A nanobody against a Bacteroidota S23 ribosomal protein

Our target is an S23 ribosomal protein from Bacteroidota, possibly just one domain of it.

Target sequence: MRDYKKYKVWELGHKISSMIYKLTSVFPKEEIYSLTSQMRRASYSIPSNIVEGCGRETDQEFKRYLTITRGSATELEYFLFLVKDLGIINQNDFDKVNENVNRVKRCLNNLINKI

Starting nanobody: EVQLQASGGGFVQPGGSLRLSCAASGSDFSSLIMGWFRQAPGKEREFVSAISDSEYGFSYYADSVKGRFTISRDNSKNTVYLQMNSLRAEDTATYYCAPSRPGGDESDYQYWGQGTQVTVSS

A model of the two together, with the target as the first chain:
Amino acid sequence: MRDYKKYKVWELGHKISSMIYKLTSVFPKEEIYSLTSQMRRASYSIPSNIVEGCGRETDQEFKRYLTITRGSATELEYFLFLVKDLGIINQNDFDKVNENVNRVKRCLNNLINKI
Amino acid sequence: EVQLQASGGGFVQPGGSLRLSCAASGSDFSSLIMGWFRQAPGKEREFVSAISDSEYGFSYYADSVKGRFTISRDNSKNTVYLQMNSLRAEDTATYYCAPSRPGGDESDYQYWGQGTQVTVSS
């Protein structure tokens, strides 16, 4: 079993989860059961899938969970684009969060290639 | 407990600018969500803008002020600002600041304070 705390990608995923909770805290109340909930779910799925993969026995299973994690990061990237396009967040706030999503995606790709 | 004082209101011509301040004391300002609201005579109080905690400072604006107003905060002064540009007659109102709890919604804004009057007229 792997120690998930040793992975940079987990640390970045945790940071993204915190950022998304803070970002969505200023969203309109009518989005609580739609955009807010979906974005929060996509965000914490990133570190949680890494943690699940670390609990698996084989490198192949670990890599599979990292691939699932990449899917969650891509889903979050789309939601960020959507809320920017809808005018819910501005370009500056989008850039802050999206830069971190891109860092996670790069870290995931590097880690997947090493296994 | 949080004590709030909104200031910076005044009389301004259409197209002009004002900067409102909301100073907070007696609390952990950096963790609060801060909001601006306004109320014109005979109208309901309406949301203007909000800013998240001081670490990231994520912001949201009502459609009526988007692109003209900018919310910001200064941790060293425990103060939230509202920069109002391209002011219009319909921006005339009493402006209030209010904190919210982390993770709360607009209904958690409880500290309305005295407010500051903004009057936009020729």
């Amino acid at each position: 079993m792997r120690d998930y705390k040793k992975y940079k990608v987990w640390e970045l995923g945790h940071k993204i989860s915190s950022m998304i909770y803070k970002l969505t805290s200023v969203f309109p109340k009518e989005e609580i059961y739609s955009l807010t909930s979906q974005m929060r779910r996509a965000s914490y799925s990133i570190p949680s899938n890494i943690v699940e993969g670390c609990g698996r026995e084989t490198d192949q299973e670990f890599k599979r969970y990292l691939t699932i994690t990449r899917g969650s990061a891509t889903e979050l990237e789309y939601f960020l684009f959507l809320v920017k396009d809808l005018g819910i967040i501005n370009q500056n706030d989008f850039d802050k969060v999206n830069e971190n999503v891109n860092r996670v995606k790069r870290c995931l790709n590097n880690l997947i290639n090493k296994i | 407990e949080v004590q709030l004082q909104a200031s910076g209101g005044g009389f301004v011509q259409p197209g002009g600018s004002l900067r409102l301040s909301c100073a907070a004391s007696g609390s952990d300002f950096s963790s609060l969500i801060m909001g601006w609201f306004r109320q014109a005579p005979g109208k309901e109080r309406e949301f203007v803008s909000a800013i998240s905690d001081s670490e990231y400072g994520f912001s949201y604006y009502a459609d009526s002020v988007k692109g003209r107003f900018t919310i910001s905060r200064d941790n060293s002064k425990n103060t939230v600002y509202l920069q109002m540009n391209s002011l219009r007659a319909e921006d005339t109102a009493t402006y209030y600041c209010a904190p919210s709890r982390p993770g709360g919604d607009e209904s958690d804004y409880q500290y309305w304070g005295q407010g500051t009057q903004v009057t936009v007229s020729s």

The site is largely helical, spanning target residues from Lys15 to Ile32 and from Gly87 to Val97. Numbering runs sequentially along each chain, without an antibody scheme. Every structure and outcome here is computed, not measured.

At the start, the binder's CDR2 loop sets Tyr56 and Phe58 against target Met19 and Lys22, while its Asp53 forms a salt bridge with that lysine. The binder's framework Tyr60 rests on target Val26, Pro28 and Ile88, and its CDR3 Asp105 pairs with target Lys29. Each mutant is made from the running best, initially this design.

Q: Does Ser59→Tyr in CDR2 tend to improve or spoil binding?

A: It is predicted to spoil it badly. The serine hydrogen-bonds to target Asn90 and, through its backbone, to Asp93. The mutant has no reliable docked position, suggesting that a large ring cannot fit here.

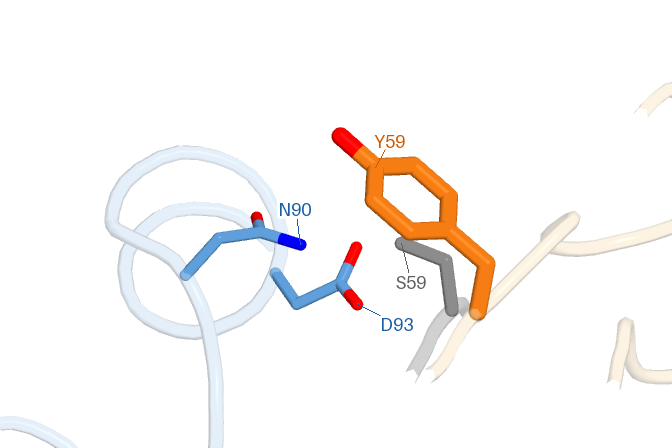
Ser59→Tyr beside target Asn90 and Asp93, with the old side chain gray, the new one orange and target residues blue. These views use one predicted model apiece and draw its polar contacts as dashes; the text counts only contacts that most of the models share.

Q: What would you expect from Ser59→Thr with Pro102→Asp and Glu106→Ser in CDR3?

A: Expect stronger binding; this becomes the running best. Threonine retains a small hydroxyl side chain and the bonds to target Asn90 and Asp93. Binder Asp102 only grazes target Ser25, and position 106 stays clear. Elsewhere, binder Ala50 gains contact with target Val26, and binder Tyr60 with target Phe27. No single mutation can claim the credit.

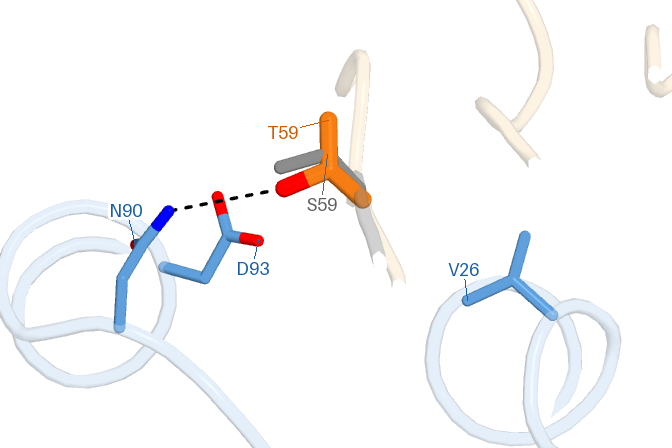
Ser59→Thr with target Val26, Asn90 and Asp93.

Q: What are Ile33→Val in CDR1 and Gly57→Tyr in CDR2 likely to do?

A: Diminish predicted binding. Position 33 brushes target Ser25 and Val26 either way, and the new tyrosine hardly reaches target Asp93. Neighboring contacts rearrange, and binder Thr59 loses its bond to target Asn90, a plausible cost.

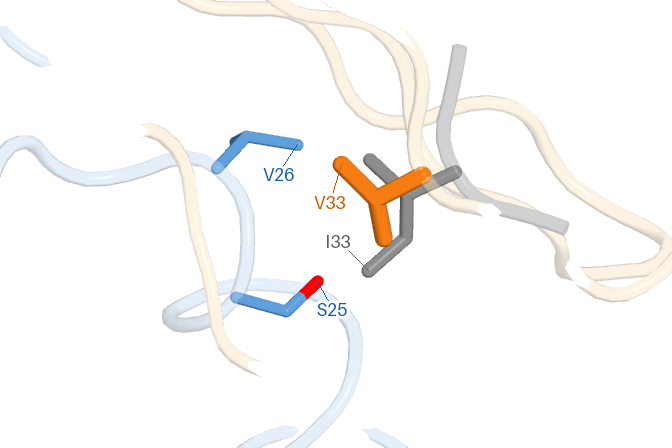
Ile33→Val near target Ser25 and Val26.

Q: Do Ser107→Gly and Gln110→Asp in CDR3 undermine what the running best does well?

A: No, they are predicted to build on it, and we carry both forward. Neither position holds a steady target contact before or after. Yet binder Gly104 gains a backbone hydrogen bond with target Phe27, binder Asp105 settles against target Pro28, and binder Ile33 against target Ser25, although some aromatic packing is lost. Perhaps the loop now sits more comfortably.

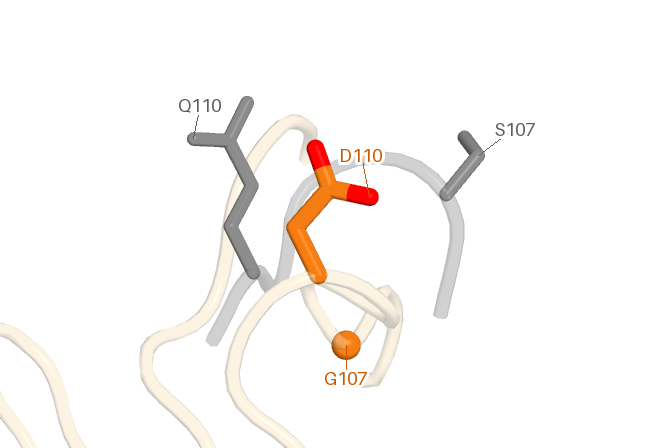
Ser107→Gly and Gln110→Asp, with the old binder laid onto the new pose and no target residue close enough to draw.

Q: Is Gly103→Tyr in CDR3 bad news for binding?

A: Yes, very bad in the prediction. The glycine skims target Ser25, Phe27 and Lys29, whereas tyrosine reaches over to target Arg40. Binder Gly104 loses its bond to target Phe27, and binder Asp105 lets go of target Pro28 and Lys29. The ring seems to pull the loop out of place.

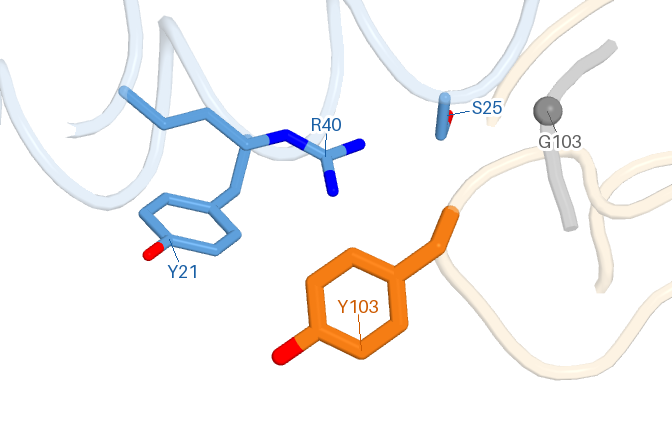
Gly103→Tyr with target Tyr21, Ser25 and Arg40, the old binder laid onto the new pose.

Q: How does the mutant with Phe58→Ile and Gly104→Asp compare with the running best?

A: Its predicted affinity falls far short. The binder's phenylalanine lies among target Met19, Lys22, Leu23, Asp93 and Val97, and its glycine bonds backbone to backbone with target Ser25 and Phe27. With both replaced, no convincing complex emerges. Either loss could be responsible.

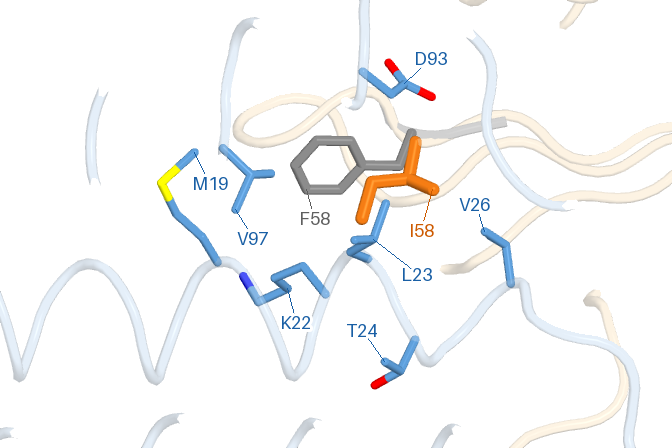
Phe58→Ile laid onto the earlier pose, among target residues including Met19, Leu23 and Val97.

Q: Do Asp53→Gly, Asp102→Gly and Gly104→Tyr tend to improve or spoil binding?

A: They spoil predicted binding severely. Binder position 53 gives up its salt bridge with target Lys22, and position 102 its faint contacts. Tyr104 leans on target Phe27 and Pro28 but lacks the glycine's backbone bonds. Added packing apparently cannot repay these polar losses.

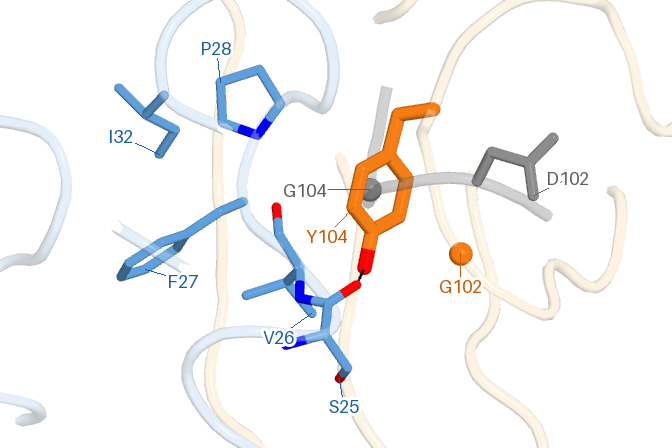
Gly104→Tyr and Asp102→Gly with target Ser25, Val26, Phe27, Pro28 and Ile32.

Q: What would you expect from Asp53→Asn, Gly103→Gln and Ser106→Asn?

A: Expect weaker binding. Binder Asn53 still hydrogen-bonds to target Lys22, but a neutral amide cannot form a salt bridge. Gln103 grazes target Ser25 and Arg40. Asn106, replacing a barely engaged serine, bonds to the backbone of target Val26 and Phe27, while binder Gly104 loses its bond to Phe27. The exchange appears unprofitable.

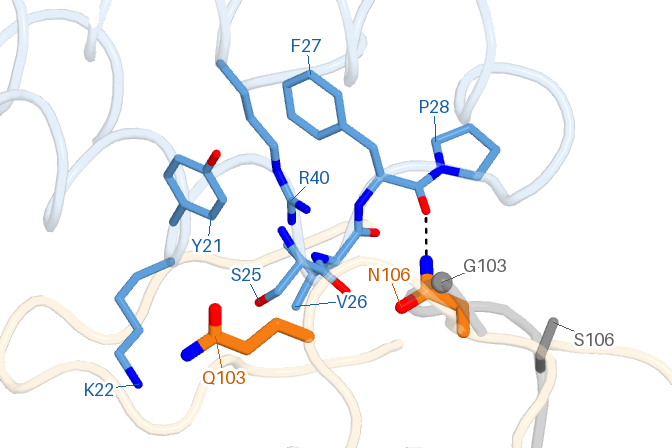
Gly103→Gln and Ser106→Asn near target Val26, Phe27 and Arg40, the old binder laid onto the new pose.

Q: What is Ile33→Leu likely to do to binding?

A: Diminish it sharply, the prediction says. Leucine adds target Val26 to isoleucine's contact with Ser25, and other contacts appear too. But binder Asp105 releases target Pro28 and Lys29. Leucine branches farther from the backbone and may disturb CDR3's seating, so extra contacts need not mean a better design.

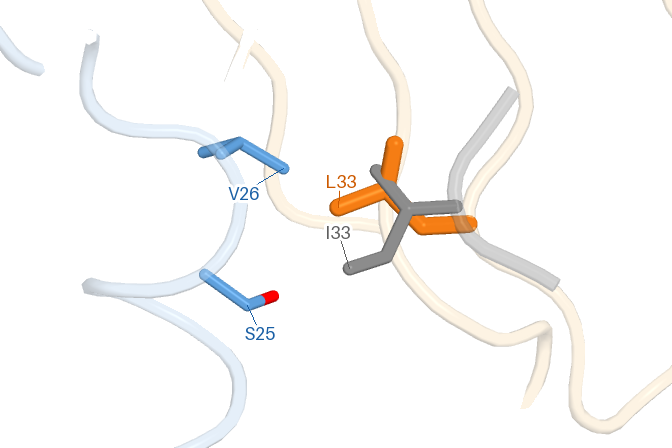
Ile33→Leu beside target Ser25 and Val26.

Q: Does Ile33→Val on its own undermine the running best?

A: No, it improves predicted binding and becomes the new running best. Valine rests on target Ser25 just as isoleucine does, so the contacts don't explain the gain. Its smaller size may suit a tight space. This also casts suspicion on Gly57→Tyr in the earlier pairing, though CDR3 has since changed.

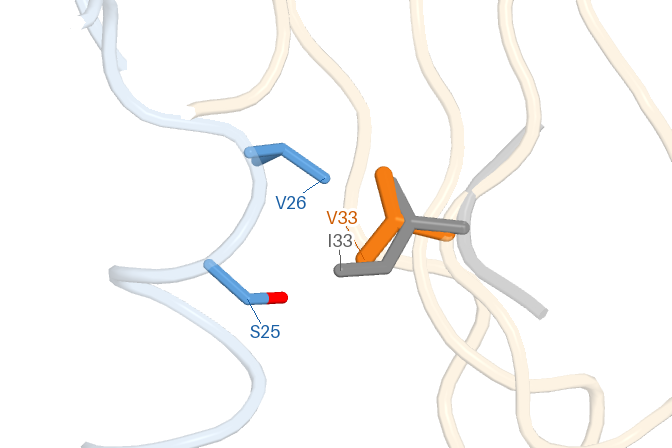
Ile33→Val beside target Ser25 and Val26.

Q: Is Ala50→Asp in CDR2 bad news?

A: Yes, the predicted damage is large. The alanine's methyl group touches target Val26, and the mutant finds no dependable binding position. Pressing a charge against that hydrophobic side chain probably strips away water without offering a partner.

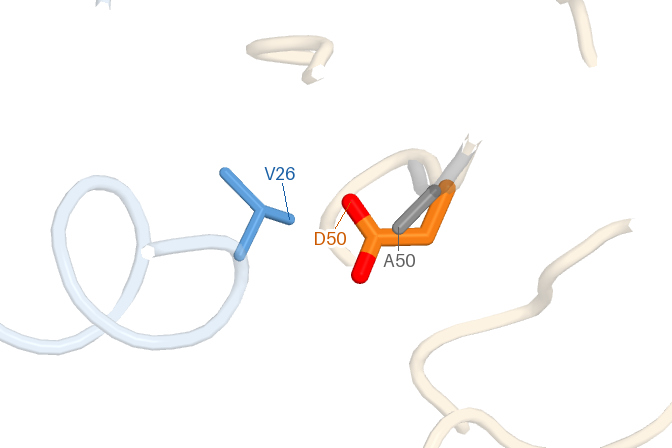
Ala50→Asp laid onto the earlier pose, next to target Val26.

Q: How does the mutant with Ile51→Leu, Phe58→Tyr and Asp102→Arg compare?

A: It falls far below the running best in predicted affinity. Binder position 51 still only brushes target Val26. Tyr58 loses target Met19, and Arg102 abandons the aspartate's contact with target Lys29, perhaps through charge repulsion. The binder shifts, breaking its Asp53 salt bridge and its Gly104 backbone bonds.

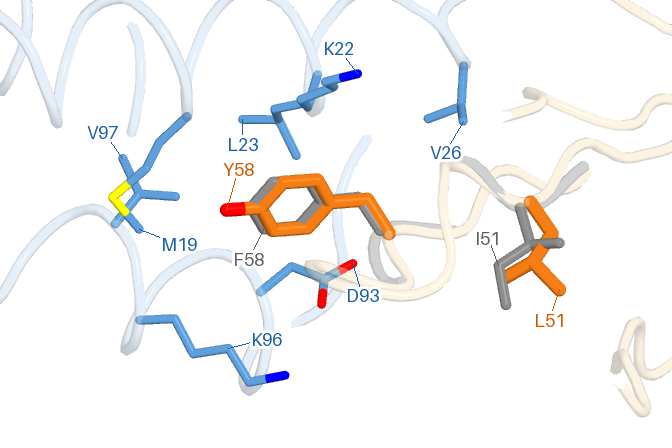
Phe58→Tyr and Ile51→Leu with target residues including Met19, Lys22, Leu23 and Val26.

Q: Do Ile51→Trp, Gly104→Val and Asp105→Leu tend to improve or spoil binding?

A: They are predicted to spoil it greatly. Despite its bulk, Trp51 still hardly meets target Val26. Val104 loses the bonds to target Ser25 and Phe27, and Leu105 trades the hold on target Pro28 and Lys29 for glancing contacts. Hydrophobic bulk seems a poor substitute for hydrogen bonds here.

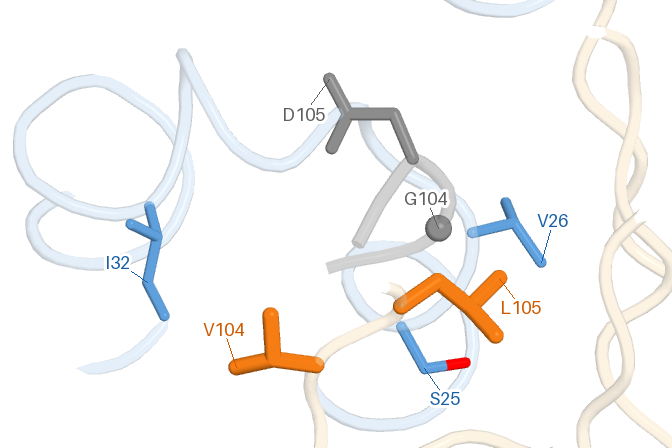
Gly104→Val and Asp105→Leu with target Ser25, Val26 and Ile32, the old binder laid onto the new pose.

Q: What would you expect from Ile51→Val with Gly57→Met?

A: Expect much weaker binding. Before and after, these CDR2 positions merely graze target Val26 and Asp93, respectively. The losses appear in CDR3, where Gly104's backbone bonds and Asp105's contact with target Pro28 vanish. Local contacts don't explain this; a change in loop shape might.

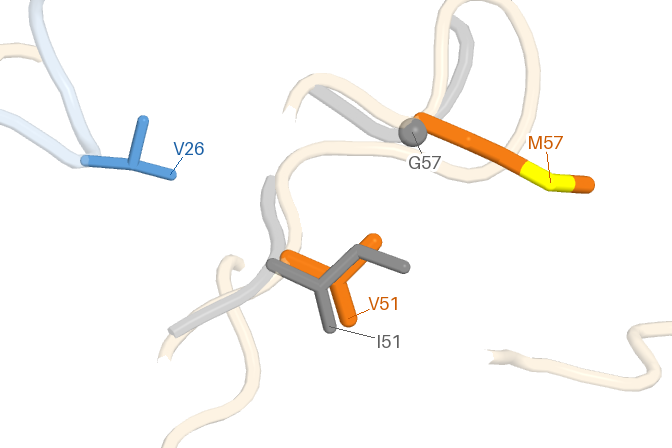
Gly57→Met and Ile51→Val with target Val26.

Q: What is Phe58→Arg likely to do?

A: Diminish predicted binding drastically, leaving no credible docked arrangement. The binder's ring is lodged among target Met19, Leu23 and Val97, with Lys22 alongside. A flexible, positive side chain probably suits that greasy hollow poorly, even with target Asp93 nearby.

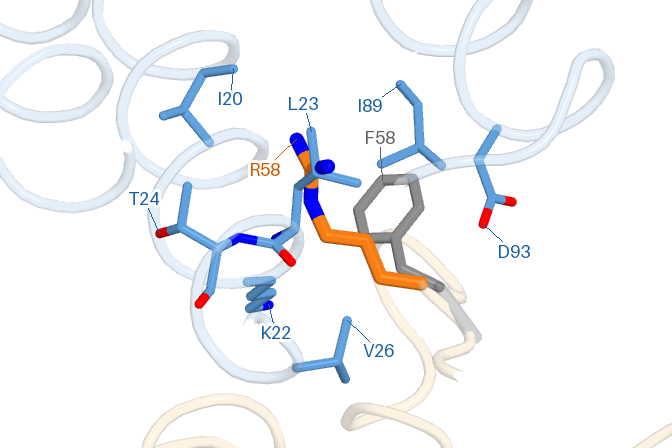
Phe58→Arg laid onto the earlier pose, near target residues including Lys22, Leu23 and Asp93.

Q: Does Asp105→Asn undermine the running best?

A: Yes, predicted binding weakens. The aspartate rests on target Pro28 and hydrogen-bonds to the backbone of Lys29, whereas asparagine only brushes Pro28. Binder Gly104 also loses its bond to target Ser25. The side chains are similar in size, so the carboxylate, a stronger hydrogen-bond acceptor, probably matters.

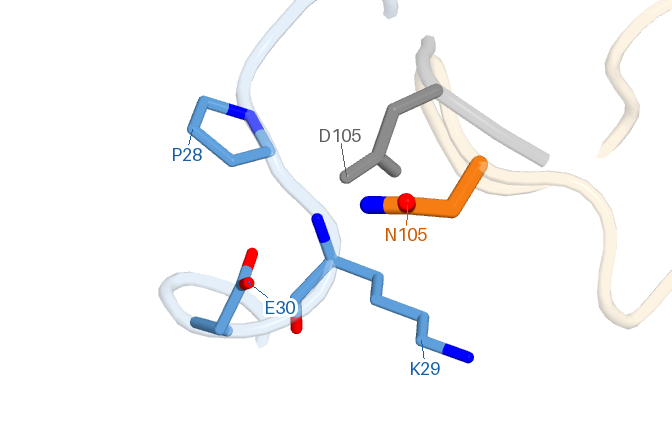
Asp105→Asn with target Pro28, Lys29 and Glu30.

Q: Are Val33→Ile, Thr59→Ser and Asp102→Ser bad news?

A: Yes, the prediction is far worse. Binder Ile33 still meets target Ser25, but Ser59 lacks the bond to target Asn90, Ser102 leaves target Lys29, and Gly104 loses its bond to target Phe27. Serine does reach Asn90 in the starting design, so that loss seems to depend on context.

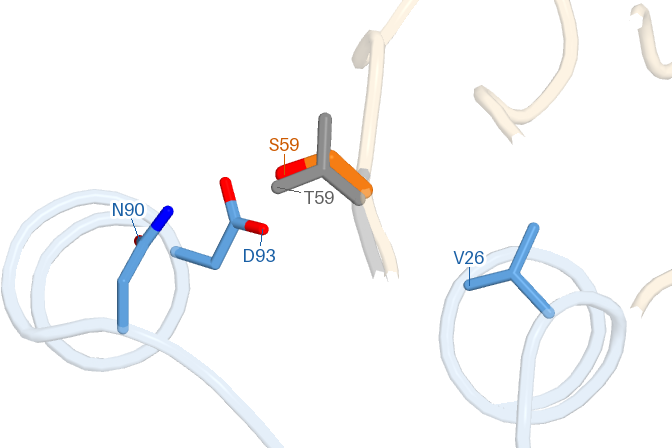
Thr59→Ser with target Val26, Asn90 and Asp93.

Q: How does the mutant with Tyr56→Glu and Asp102→Trp compare?

A: Its predicted affinity falls far short. Glu56 keeps the contact with target Met19 and the backbone bond to Lys96, but loses the tyrosine's packing on Lys22. Trp102 finds no lasting partner in place of target Lys29, and binder Gly104's backbone bonds disappear. We cannot apportion the blame.

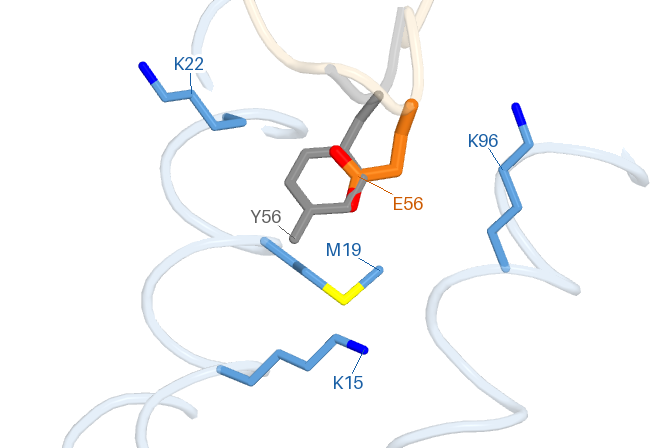
Tyr56→Glu with target Lys15, Met19, Lys22 and Lys96.

Q: Does Tyr56→Asp tend to improve or spoil binding?

A: It spoils predicted binding badly. Aspartate gains a salt bridge with target Lys22 and keeps the backbone bond to Lys96, but no longer packs on Met19 or Lys22. Binder Val33 also leaves target Ser25. Covering nonpolar surface with a ring appears worth more here than another charge pair.

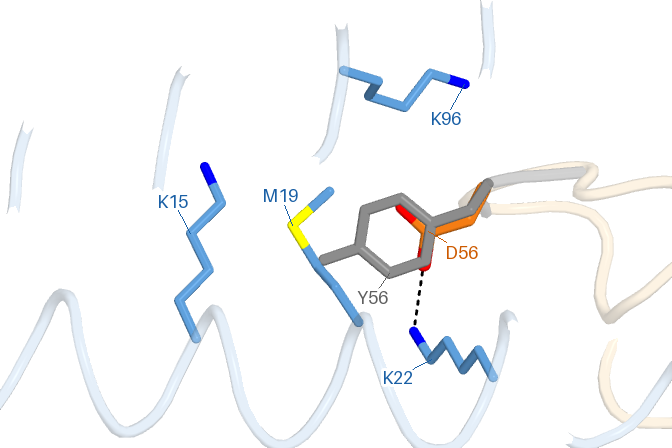
Tyr56→Asp with target Lys15, Met19, Lys22 and Lys96.

The overall best carries Ile33→Val, Ser59→Thr, Pro102→Asp, Glu106→Ser, Ser107→Gly and Gln110→Asp. Its interface is modelled with confidence, and it is predicted to bind far better than the start.

Final nanobody: EVQLQASGGGFVQPGGSLRLSCAASGSDFSSLVMGWFRQAPGKEREFVSAISDSEYGFTYYADSVKGRFTISRDNSKNTVYLQMNSLRAEDTATYYCAPSRDGGDSGDYDYWGQGTQVTVSS

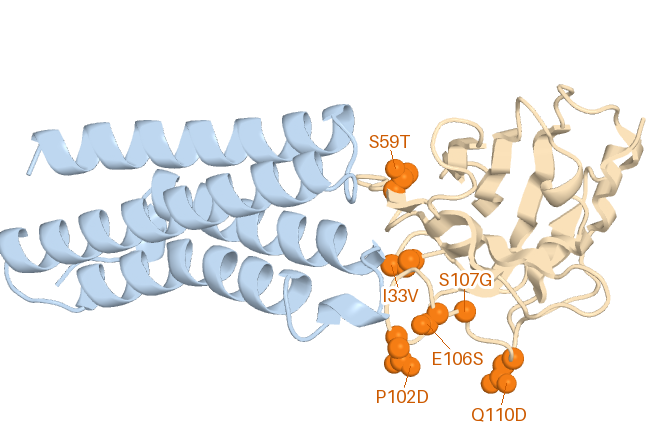
The whole final complex, target pale blue and binder pale orange, with side chains that differ from the start as orange spheres.

So what does this target want? In CDR2, the predictions favor phenylalanine at 58 against target Met19, Leu23 and Val97, and tyrosine at 56 over target Met19 and Lys22. Binder Asp53 and Glu55 supply salt bridges to that lysine. Small side chains suit the closer quarters: valine at 33 by target Ser25, alanine at 50 by target Val26, and threonine at 59 by target Asn90. Framework Tyr60 and Lys66 also contribute contacts, though neither is varied here.

In CDR3, the predictions favor glycines at 103 and 104, with the latter bonding to the target backbone at Ser25 and Phe27, and aspartates at 102 and 105 near target Lys29. The evidence for 102 and 104, as for keeping Ile51 and Gly57, comes only from combined mutations.

They disfavor charge at binder positions 50, 56 and 58, bulk at 59 and 103, and leucine at 33. New contacts are generally a poor bargain when they cost CDR3 its hydrogen bonds to the target's backbone.